A binder for this site on a RidA family protein from Pseudomonadota has to recognize a chemically mixed surface. Greasy isoleucine and proline side chains lie among exposed backbone groups and charged residues, mostly on loops and helical turns. Covering the nonpolar atoms is favorable, but burying a polar group without a partner has a cost.

The binder is a nanobody, and both chains are numbered sequentially, without an antibody numbering scheme. All structures and binding effects here are computed, not measured, and may be mistaken.

Target sequence: MARTALILGKPLEITVPFSLGVTSSGRLLHTAGITARDAEGEVVGEGDMRAQVAQCFANLADILEHAATSFDKVVKFTIFTTDIDRFNRDTRDIRFPYFSGRPAATLVEVRRLVDPRMLVEIEAIVCLD

Starting nanobody: DVQLVESGGGSVQAGGSLRLSCAASGRGFSIALMAWFRQAPGKEREFVVAIKWSNGTTSYADSVKGRFTISVDNAKDTVYLQMNSLKPEDTAVYYCAALAVNIETDQALTYWGLGTQVTVSS

Modelled complex:
Amino acid sequence: MARTALILGKPLEITVPFSLGVTSSGRLLHTAGITARDAEGEVVGEGDMRAQVAQCFANLADILEHAATSFDKVVKFTIFTTDIDRFNRDTRDIRFPYFSGRPAATLVEVRRLVDPRMLVEIEAIVCLD
Amino acid sequence: DVQLVESGGGSVQAGGSLRLSCAASGRGFSIALMAWFRQAPGKEREFVVAIKWSNGTTSYADSVKGRFTISVDNAKDTVYLQMNSLKPEDTAVYYCAALAVNIETDQALTYWGLGTQVTVSS
């Protein structure tokens, strides 16, 4: 199988939307770190974590569509945020639908992103096969 | 498309026993992991016990070790929780949960039951 989400049998696995590990084979798409920029490169949703997360996933959707793949093929998300409490608590309803394949995930707080208006940056590794 | 139905909840005196069951139903899935969680009034939901479907490996919360035993009937996709030596602190709504794998896609999803009340009187 080209993509397999691991199940270790730990209680944590019931309550989280991500897998503790994912194996993959075949061609992989590695995205850039995706931020809340519009098509012209302007940061949207200044000060608004929910708007920025929505924009990040919209931008990821464009990439996945171009590569003829989908969010259920994501192997791993890595998420950088400048305010992890706001991100973790306030964006579950808009981000969890994109975890439909139970990808591996890393979520960390960073002091800043390249533009101080950016609250979140997301990168993905995605199976193409 | 997986449904979990709990049963066996009720009221008992401290020191008593109850047996909960949780039956999974639906098509096109295989169960990987089943678990019980509980939520007491005014508290966060907490882990009680889990069992890995493939090999029967169990994990218990420290607060229930030695008093609670999980078992399975693989043929019926049913898990049982035998609760002995019950204490008032065990009073909670008990939720069954399953991590089930879609047979066609190999994608796993978590499913929750609606819960069953367990009340232990002193």
């Amino acid at each position: 199988m080209a993509r397999t989400a691991l199940i270790l049998g730990k209680p944590l696995e019931i309550t989280v939307p991500f897998s503790l590990g994912v194996t993959s084979s075949g061609r992989l798409l590695h995205t850039a770190g995706i931020t809340a920029r519009d098509a012209e490169g302007e940061v949207v949703g200044e000060g608004d974590m929910r708007a920025q997360v929505a924009q990040c996933f919209a931008n990821l959707a464009d990439i996945l569509e171009h590569a003829a793949t989908s969010f259920d093929k994501v192997v791993k998300f890595t998420i950088f945020t400048t305010d992890i409490d706001r991100f973790n608590r306030d964006t579950r309803d808009i981000r969890f639908p994109y975890f439909s394949g139970r990808p591996a995930a890393t979520l960390v707080e960073v002091r800043r992103l390249v533009d101080p208006r950016m609250l979140v940056e997301i990168e993905a590794i995605v199976c193409l096969d | 498309d997986v449904q979990l139905v709990e049963s066996g909840g009720g009221s008992v005196q401290a020191g008593g026993s109850l047996r909960l069951s949780c039956a999974a139903s639906g098509r096109g899935f295989s169960i990987a992991l089943m678990a019980w969680f509980r939520q007491a009034p005014g508290k966060e939901r907490e882990f009680v016990v889990a069992i890995k479907w493939s090999n029967g490996t169990t994990s218990y919360a420290d607060s229930v070790k030695g008093r609670f035993t999980i078992s399975v009937d693989n043929a019926k996709d049913t898990v049982y929780l035998q609760m002995n030596s019950l204490k008032p602190e065990d009073t909670a709504v008990y939720y069954c949960a399953a991590l089930a794998v879609n047979i066609e896609t190999d994608q796993a999803l978590t499913y929750w039951g609606l819960g069953t009340q367990v009340t232990v009187s002193s």

Initially, the binder's Leu33, Phe37, Ala97, Thr110 and Trp112 gather around target Ile14. Its Phe47 and Ser59 meet target Pro11, Ala32 and Leu99 meet target Ile7, and Lys52 rests against target Leu8 and Gly9. Every mutation is in the binder, and each variant is built on the running best, beginning with this design.

If leucine 33 to arginine and serine 59 to aspartate are tested together, they should come out far behind the running best. Leu33, in CDR1, covers target Gly9 and Ile14, while Ser59, in CDR2, lies against target Pro11. The variant has no reliable modelled arrangement, perhaps because both mutations bring charge to nonpolar contacts.

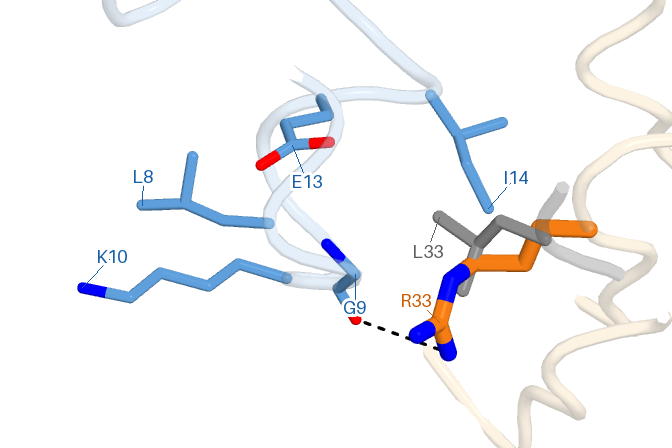
Leucine 33 to arginine near target Gly9 and Ile14, with the old side chain gray, the new one orange and target residues blue. In every panel, a dashed line is a polar contact in that particular model; the text counts only contacts that most of the models share.

For the variant with glutamine 107 to leucine and alanine 108 to proline, both in CDR3, binding probably improves. Position 107 trades a hydrogen bond to target Asp72 for packing against target Gly101. Ala108 only grazes target Ile7 and Arg102, whereas proline fits against both and against target Ala5. Added nonpolar contact and a stiffer loop may each contribute. This becomes the running best.

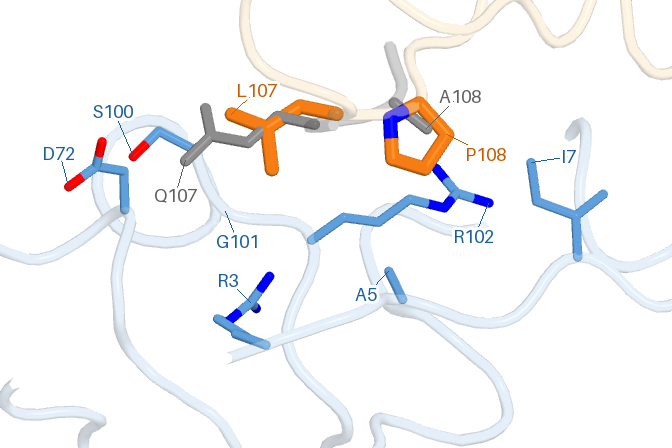
Glutamine 107 to leucine and alanine 108 to proline beside target Ala5, Ile7, Asp72, Gly101 and Arg102.

With lysine 52 to tyrosine and alanine 97 to leucine, the binding prediction is greatly weakened. Lys52, in CDR2, hydrogen-bonds to the backbone of target Leu8 and lies against Gly9 there, while Ala97, at the base of CDR3, touches target Ile14. No trustworthy complex emerges. Either losing the lysine's amine or crowding the alanine's space could be responsible.

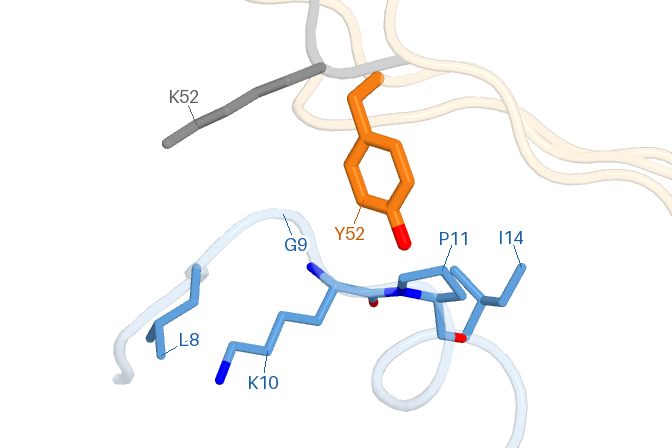
Lysine 52 to tyrosine near target Leu8, Gly9 and Lys10.

Evaluated alone, proline 108 to arginine badly hurts predicted binding. The proline's snug fit against target Ala5, Ile7 and Arg102 gives way to an uncertain placement of the binder. A long, flexible cation probably suits neither the nonpolar patch nor the neighboring target arginine.

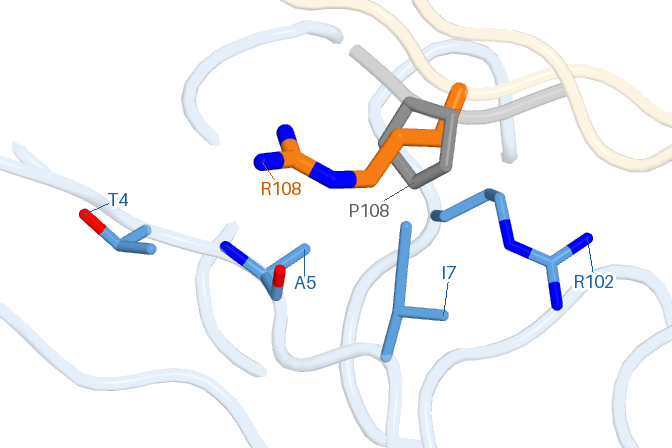
Proline 108 to arginine beside target Ala5, Ile7 and Arg102.

On this prediction, aspartate 106 to glycine with threonine 110 to glycine would make binding stronger. In CDR3, position 106 gives up a faint contact with target Met1. Thr110 packs against target Ile14 and hydrogen-bonds to its backbone, whereas Gly110 merely brushes target Ile14 and Arg102.

Elsewhere, binder Phe37 shifts from target Ile14 to Pro11 and binder Leu99 gains target Glu13, while binder Ala32 and Ser59 lose their packing. The contacts do not readily explain the gain, though glycines may let the loop settle differently. Both are carried forward.

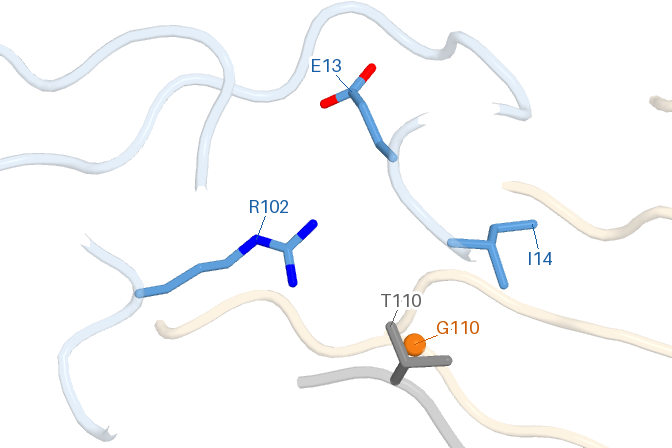
Threonine 110 to glycine near target Glu13, Ile14 and Arg102.

The variant with alanine 98 to tryptophan and leucine 107 to asparagine is expected to impair binding. In CDR3, Trp98 only skims target Ile14, as the alanine does. Asn107 keeps the packing on target Gly101 and adds a hydrogen bond to target Arg3. An exposed hydrogen bond may gain little over bonding to water, and the bulky tryptophan may carry its own cost.

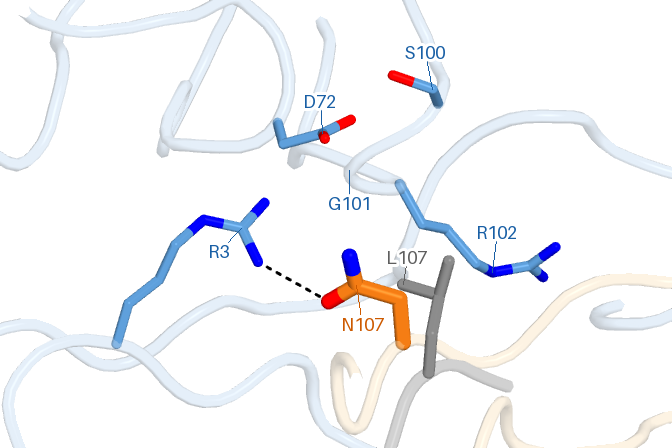
Leucine 107 to asparagine near target Arg3 and Gly101.

If leucine 33 to tyrosine is tested with leucine 99 to isoleucine, it should fall far behind the running best. Leu33 now spans target Gly9, Pro11 and Ile14, and Leu99, in CDR3, lies against target Glu13. The variant cannot be placed convincingly. The aromatic ring may be too large, or isoleucine's branch near the backbone may disturb the loop.

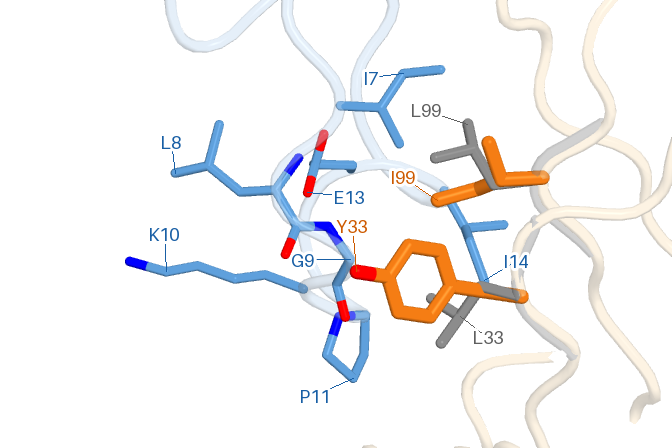
Leucine 33 to tyrosine and leucine 99 to isoleucine, laid onto the earlier pose near target Gly9, Pro11, Glu13 and Ile14.

For leucine 33 to tyrosine paired with leucine 109 to isoleucine, binding probably deteriorates sharply. Leu109, in CDR3, hardly reaches target Arg102, and again no dependable complex results. Since the accompanying mutation is conservative both times, suspicion falls on the tyrosine, which must fit where leucine meets target Gly9, Pro11 and Ile14.

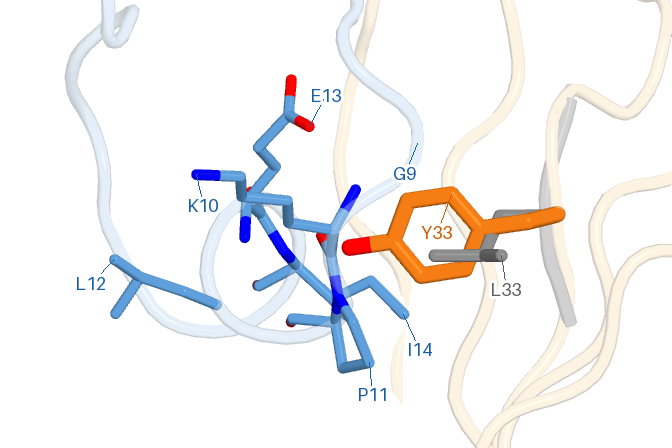
Leucine 33 to tyrosine, laid onto the earlier pose near target Gly9, Pro11 and Ile14.

With leucine 33 to arginine and alanine 50 to leucine, the computed call is much weaker binding. Ala50, in CDR2, shares target Pro11 with Leu33, and the variant's position on the target is unresolved. Charge at this nonpolar contact is a plausible cause, as is crowding from enlarging both side chains.

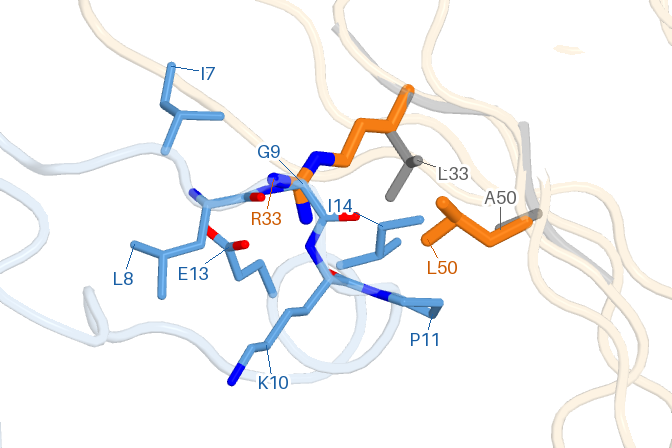
Leucine 33 to arginine and alanine 50 to leucine, laid onto the earlier pose near target Gly9, Pro11 and Ile14.

Evaluated together, leucine 33 to glycine and leucine 99 to valine severely hurt predicted binding, leaving no credible arrangement. Glycine removes the side chain that covers target Gly9, Pro11 and Ile14, and valine shortens the one against target Glu13. Too little volume may be as harmful here as too much.

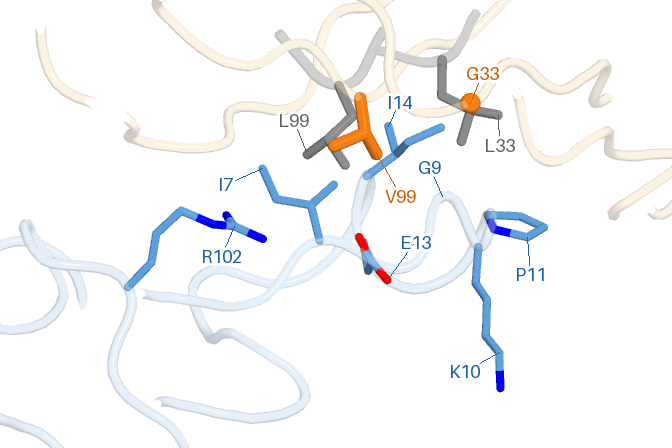
Leucine 33 to glycine and leucine 99 to valine near target Gly9, Pro11, Glu13 and Ile14.

On this prediction, leucine 109 to aspartate would strengthen binding. A marginal contact with target Arg102 becomes a salt bridge, although binder Ala50 loosens from target Pro11. The gain belongs to this single mutation, and the likely reason is that a carboxylate complements arginine's positive charge. Asp109 joins the running best.

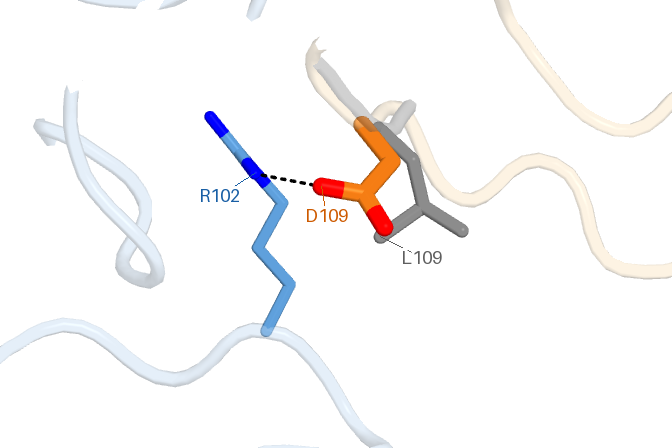
Leucine 109 to aspartate beside target Arg102.

The variant with alanine 98 to serine and leucine 107 to glycine is expected to reduce binding. Position 98 still just grazes target Ile14, but position 107 loses its hold on target Gly101. Together with the asparagine variant, this suggests that leucine's nonpolar bulk helps, although position 98 changes in both.

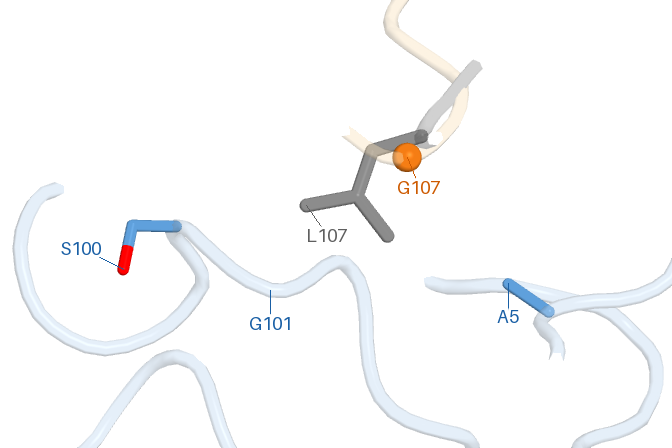
Leucine 107 to glycine near target Ser100 and Gly101.

If alanine 32 to asparagine and leucine 33 to glutamine are tested, they should trail the running best by a wide margin. In CDR1, Asn32 adds a faint touch on target Gly9 to the alanine's on target Ile7. Gln33 keeps target Ile14 and hydrogen-bonds to the backbone of target Lys10, but no longer packs on Gly9 or Pro11 there. Binder Ala50 regains target Pro11. The new bond apparently cannot replace leucine's nonpolar coverage, though Asn32 may share the blame.

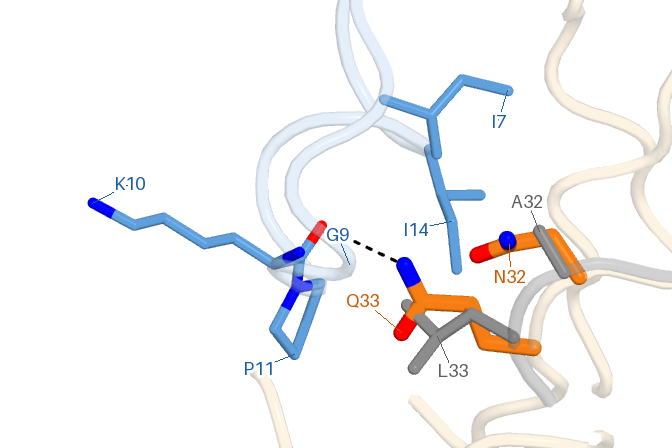
Alanine 32 to asparagine and leucine 33 to glutamine near target Ile7, Gly9, Lys10, Pro11 and Ile14.

For the variant with proline 108 to asparagine and tyrosine 111 to phenylalanine, binding probably deteriorates greatly. Like the proline, Asn108 contacts target Ile7 and hydrogen-bonds to target Arg102, but it loses target Ala5. Position 111, at the end of CDR3, loses a light touch on target Ile14. Binder Asp109's salt bridge also disappears, while binder Ala32 and Leu99 gain target Ile7. Proline may therefore hold the loop in shape for its neighbor.

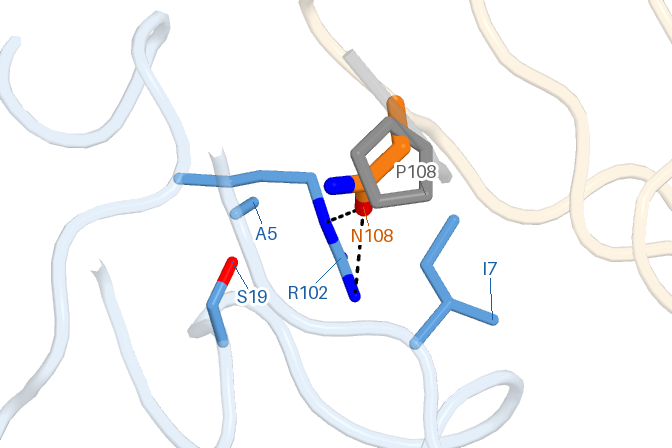
Proline 108 to asparagine beside target Ala5, Ile7 and Arg102.

With threonine 105 to serine, predicted binding is essentially unchanged. Either side chain at this CDR3 position only brushes target Met1, so removing a methyl group presumably matters little. The running best keeps threonine.

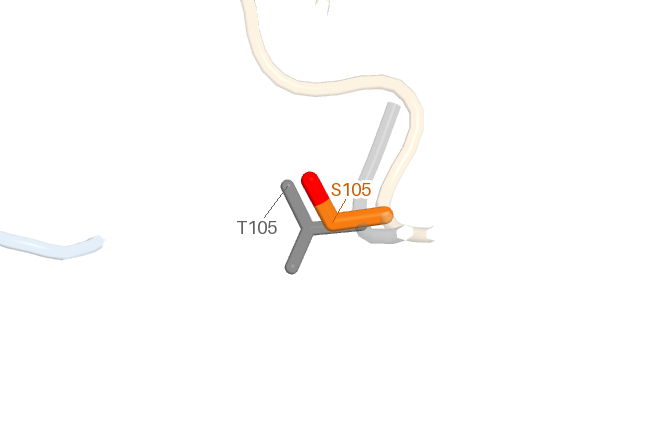
Threonine 105 to serine, with no target residue close enough to be drawn.

Evaluated as a pair, leucine 33 to tryptophan and glycine 110 to lysine greatly hurt predicted binding, and no reliable complex is obtained. Tryptophan may overfill leucine's place against target Gly9, Pro11 and Ile14. Lysine adds bulk and positive charge where glycine lies close to target Ile14 and Arg102.

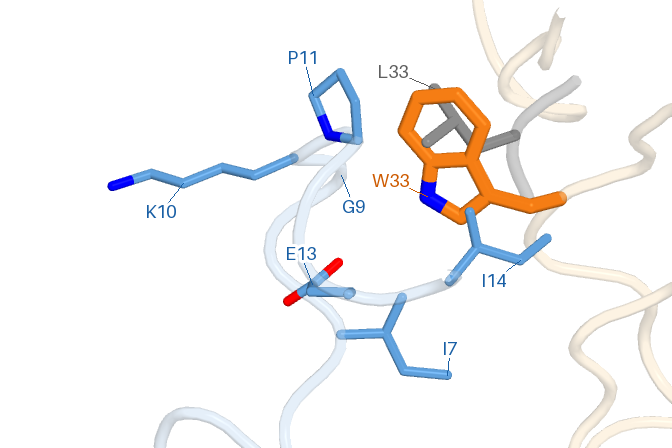
Leucine 33 to tryptophan near target Gly9, Pro11 and Ile14.

On this prediction, alanine 97 to glutamate with aspartate 109 to asparagine would make binding far weaker. The binder's placement becomes uncertain. Glutamate probably puts an unpaired charge where alanine packs on target Ile14, while asparagine removes the charge that pairs with target Arg102.

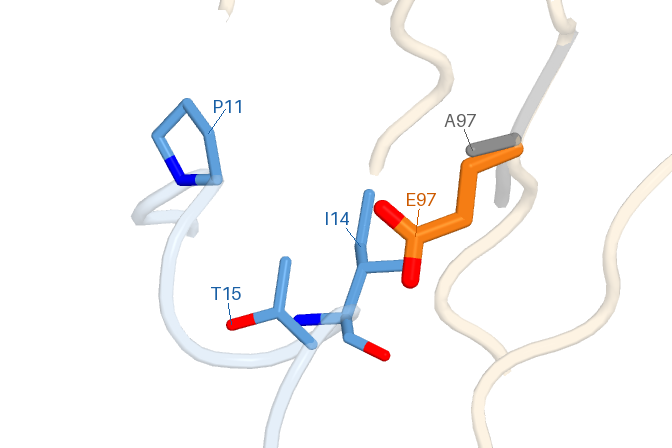
Alanine 97 to glutamate, laid onto the earlier pose near target Pro11, Ile14 and Thr15.

The variant with alanine 50 to isoleucine and aspartate 109 to arginine is expected to leave binding about the same. Ile50 firms up a faint contact with target Pro11, while Arg109 forfeits the salt bridge and only skims target Ser100 and Arg102. Binder Ala32, Leu33 and Leu99 gain target Ile7, and binder Lys52 loses its packing on target Gly9. New packing may offset the lost bridge, which thus seems helpful but dispensable. Neither mutation is kept.

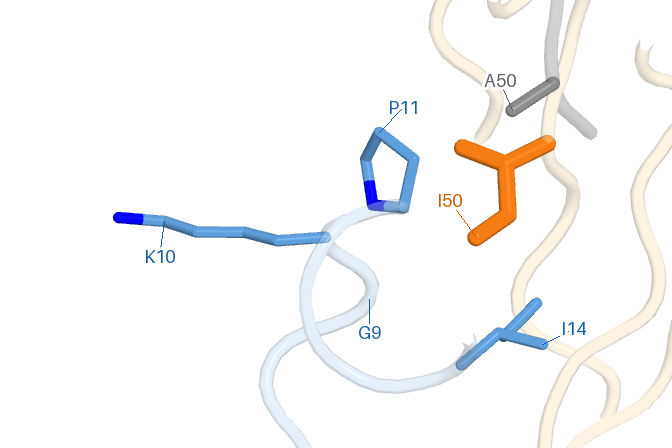
Alanine 50 to isoleucine near target Gly9, Pro11 and Ile14.

The overall best design carries Gly106, Leu107, Pro108, Asp109 and Gly110, all in CDR3. It is predicted to bind far better than the starting design, with moderate confidence in the modelled interface.

Final nanobody: DVQLVESGGGSVQAGGSLRLSCAASGRGFSIALMAWFRQAPGKEREFVVAIKWSNGTTSYADSVKGRFTISVDNAKDTVYLQMNSLKPEDTAVYYCAALAVNIETGLPDGYWGLGTQVTVSS

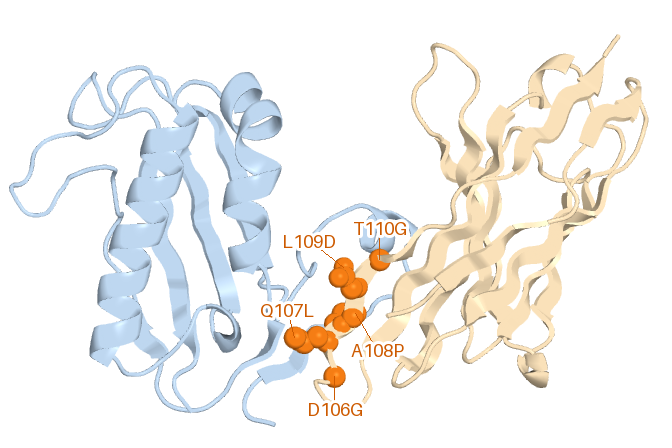
The whole final complex, with the target pale blue, the binder pale orange and side chains that differ from the start as orange spheres.

The predictions favor close nonpolar packing around target Pro11 and Ile14. Binder Leu33 is central, joined by Ala97 and Leu99 and by the framework residues Phe37, Phe47 and Trp112, while Lys52 bonds to the target's backbone at Leu8. Every variant that replaces Leu33 or enlarges Ala97 fares much worse, although each carries another mutation too.

Around target Ala5, Ile7, Gly101 and Arg102, the predictions favor leucine at binder position 107, rigid proline at 108 and a carboxylate at 109, flanked by glycines at 106 and 110. They argue against charge or extra bulk at 33 and 97, against replacing the proline, and against trading a well-fitted nonpolar side chain for an extra hydrogen bond.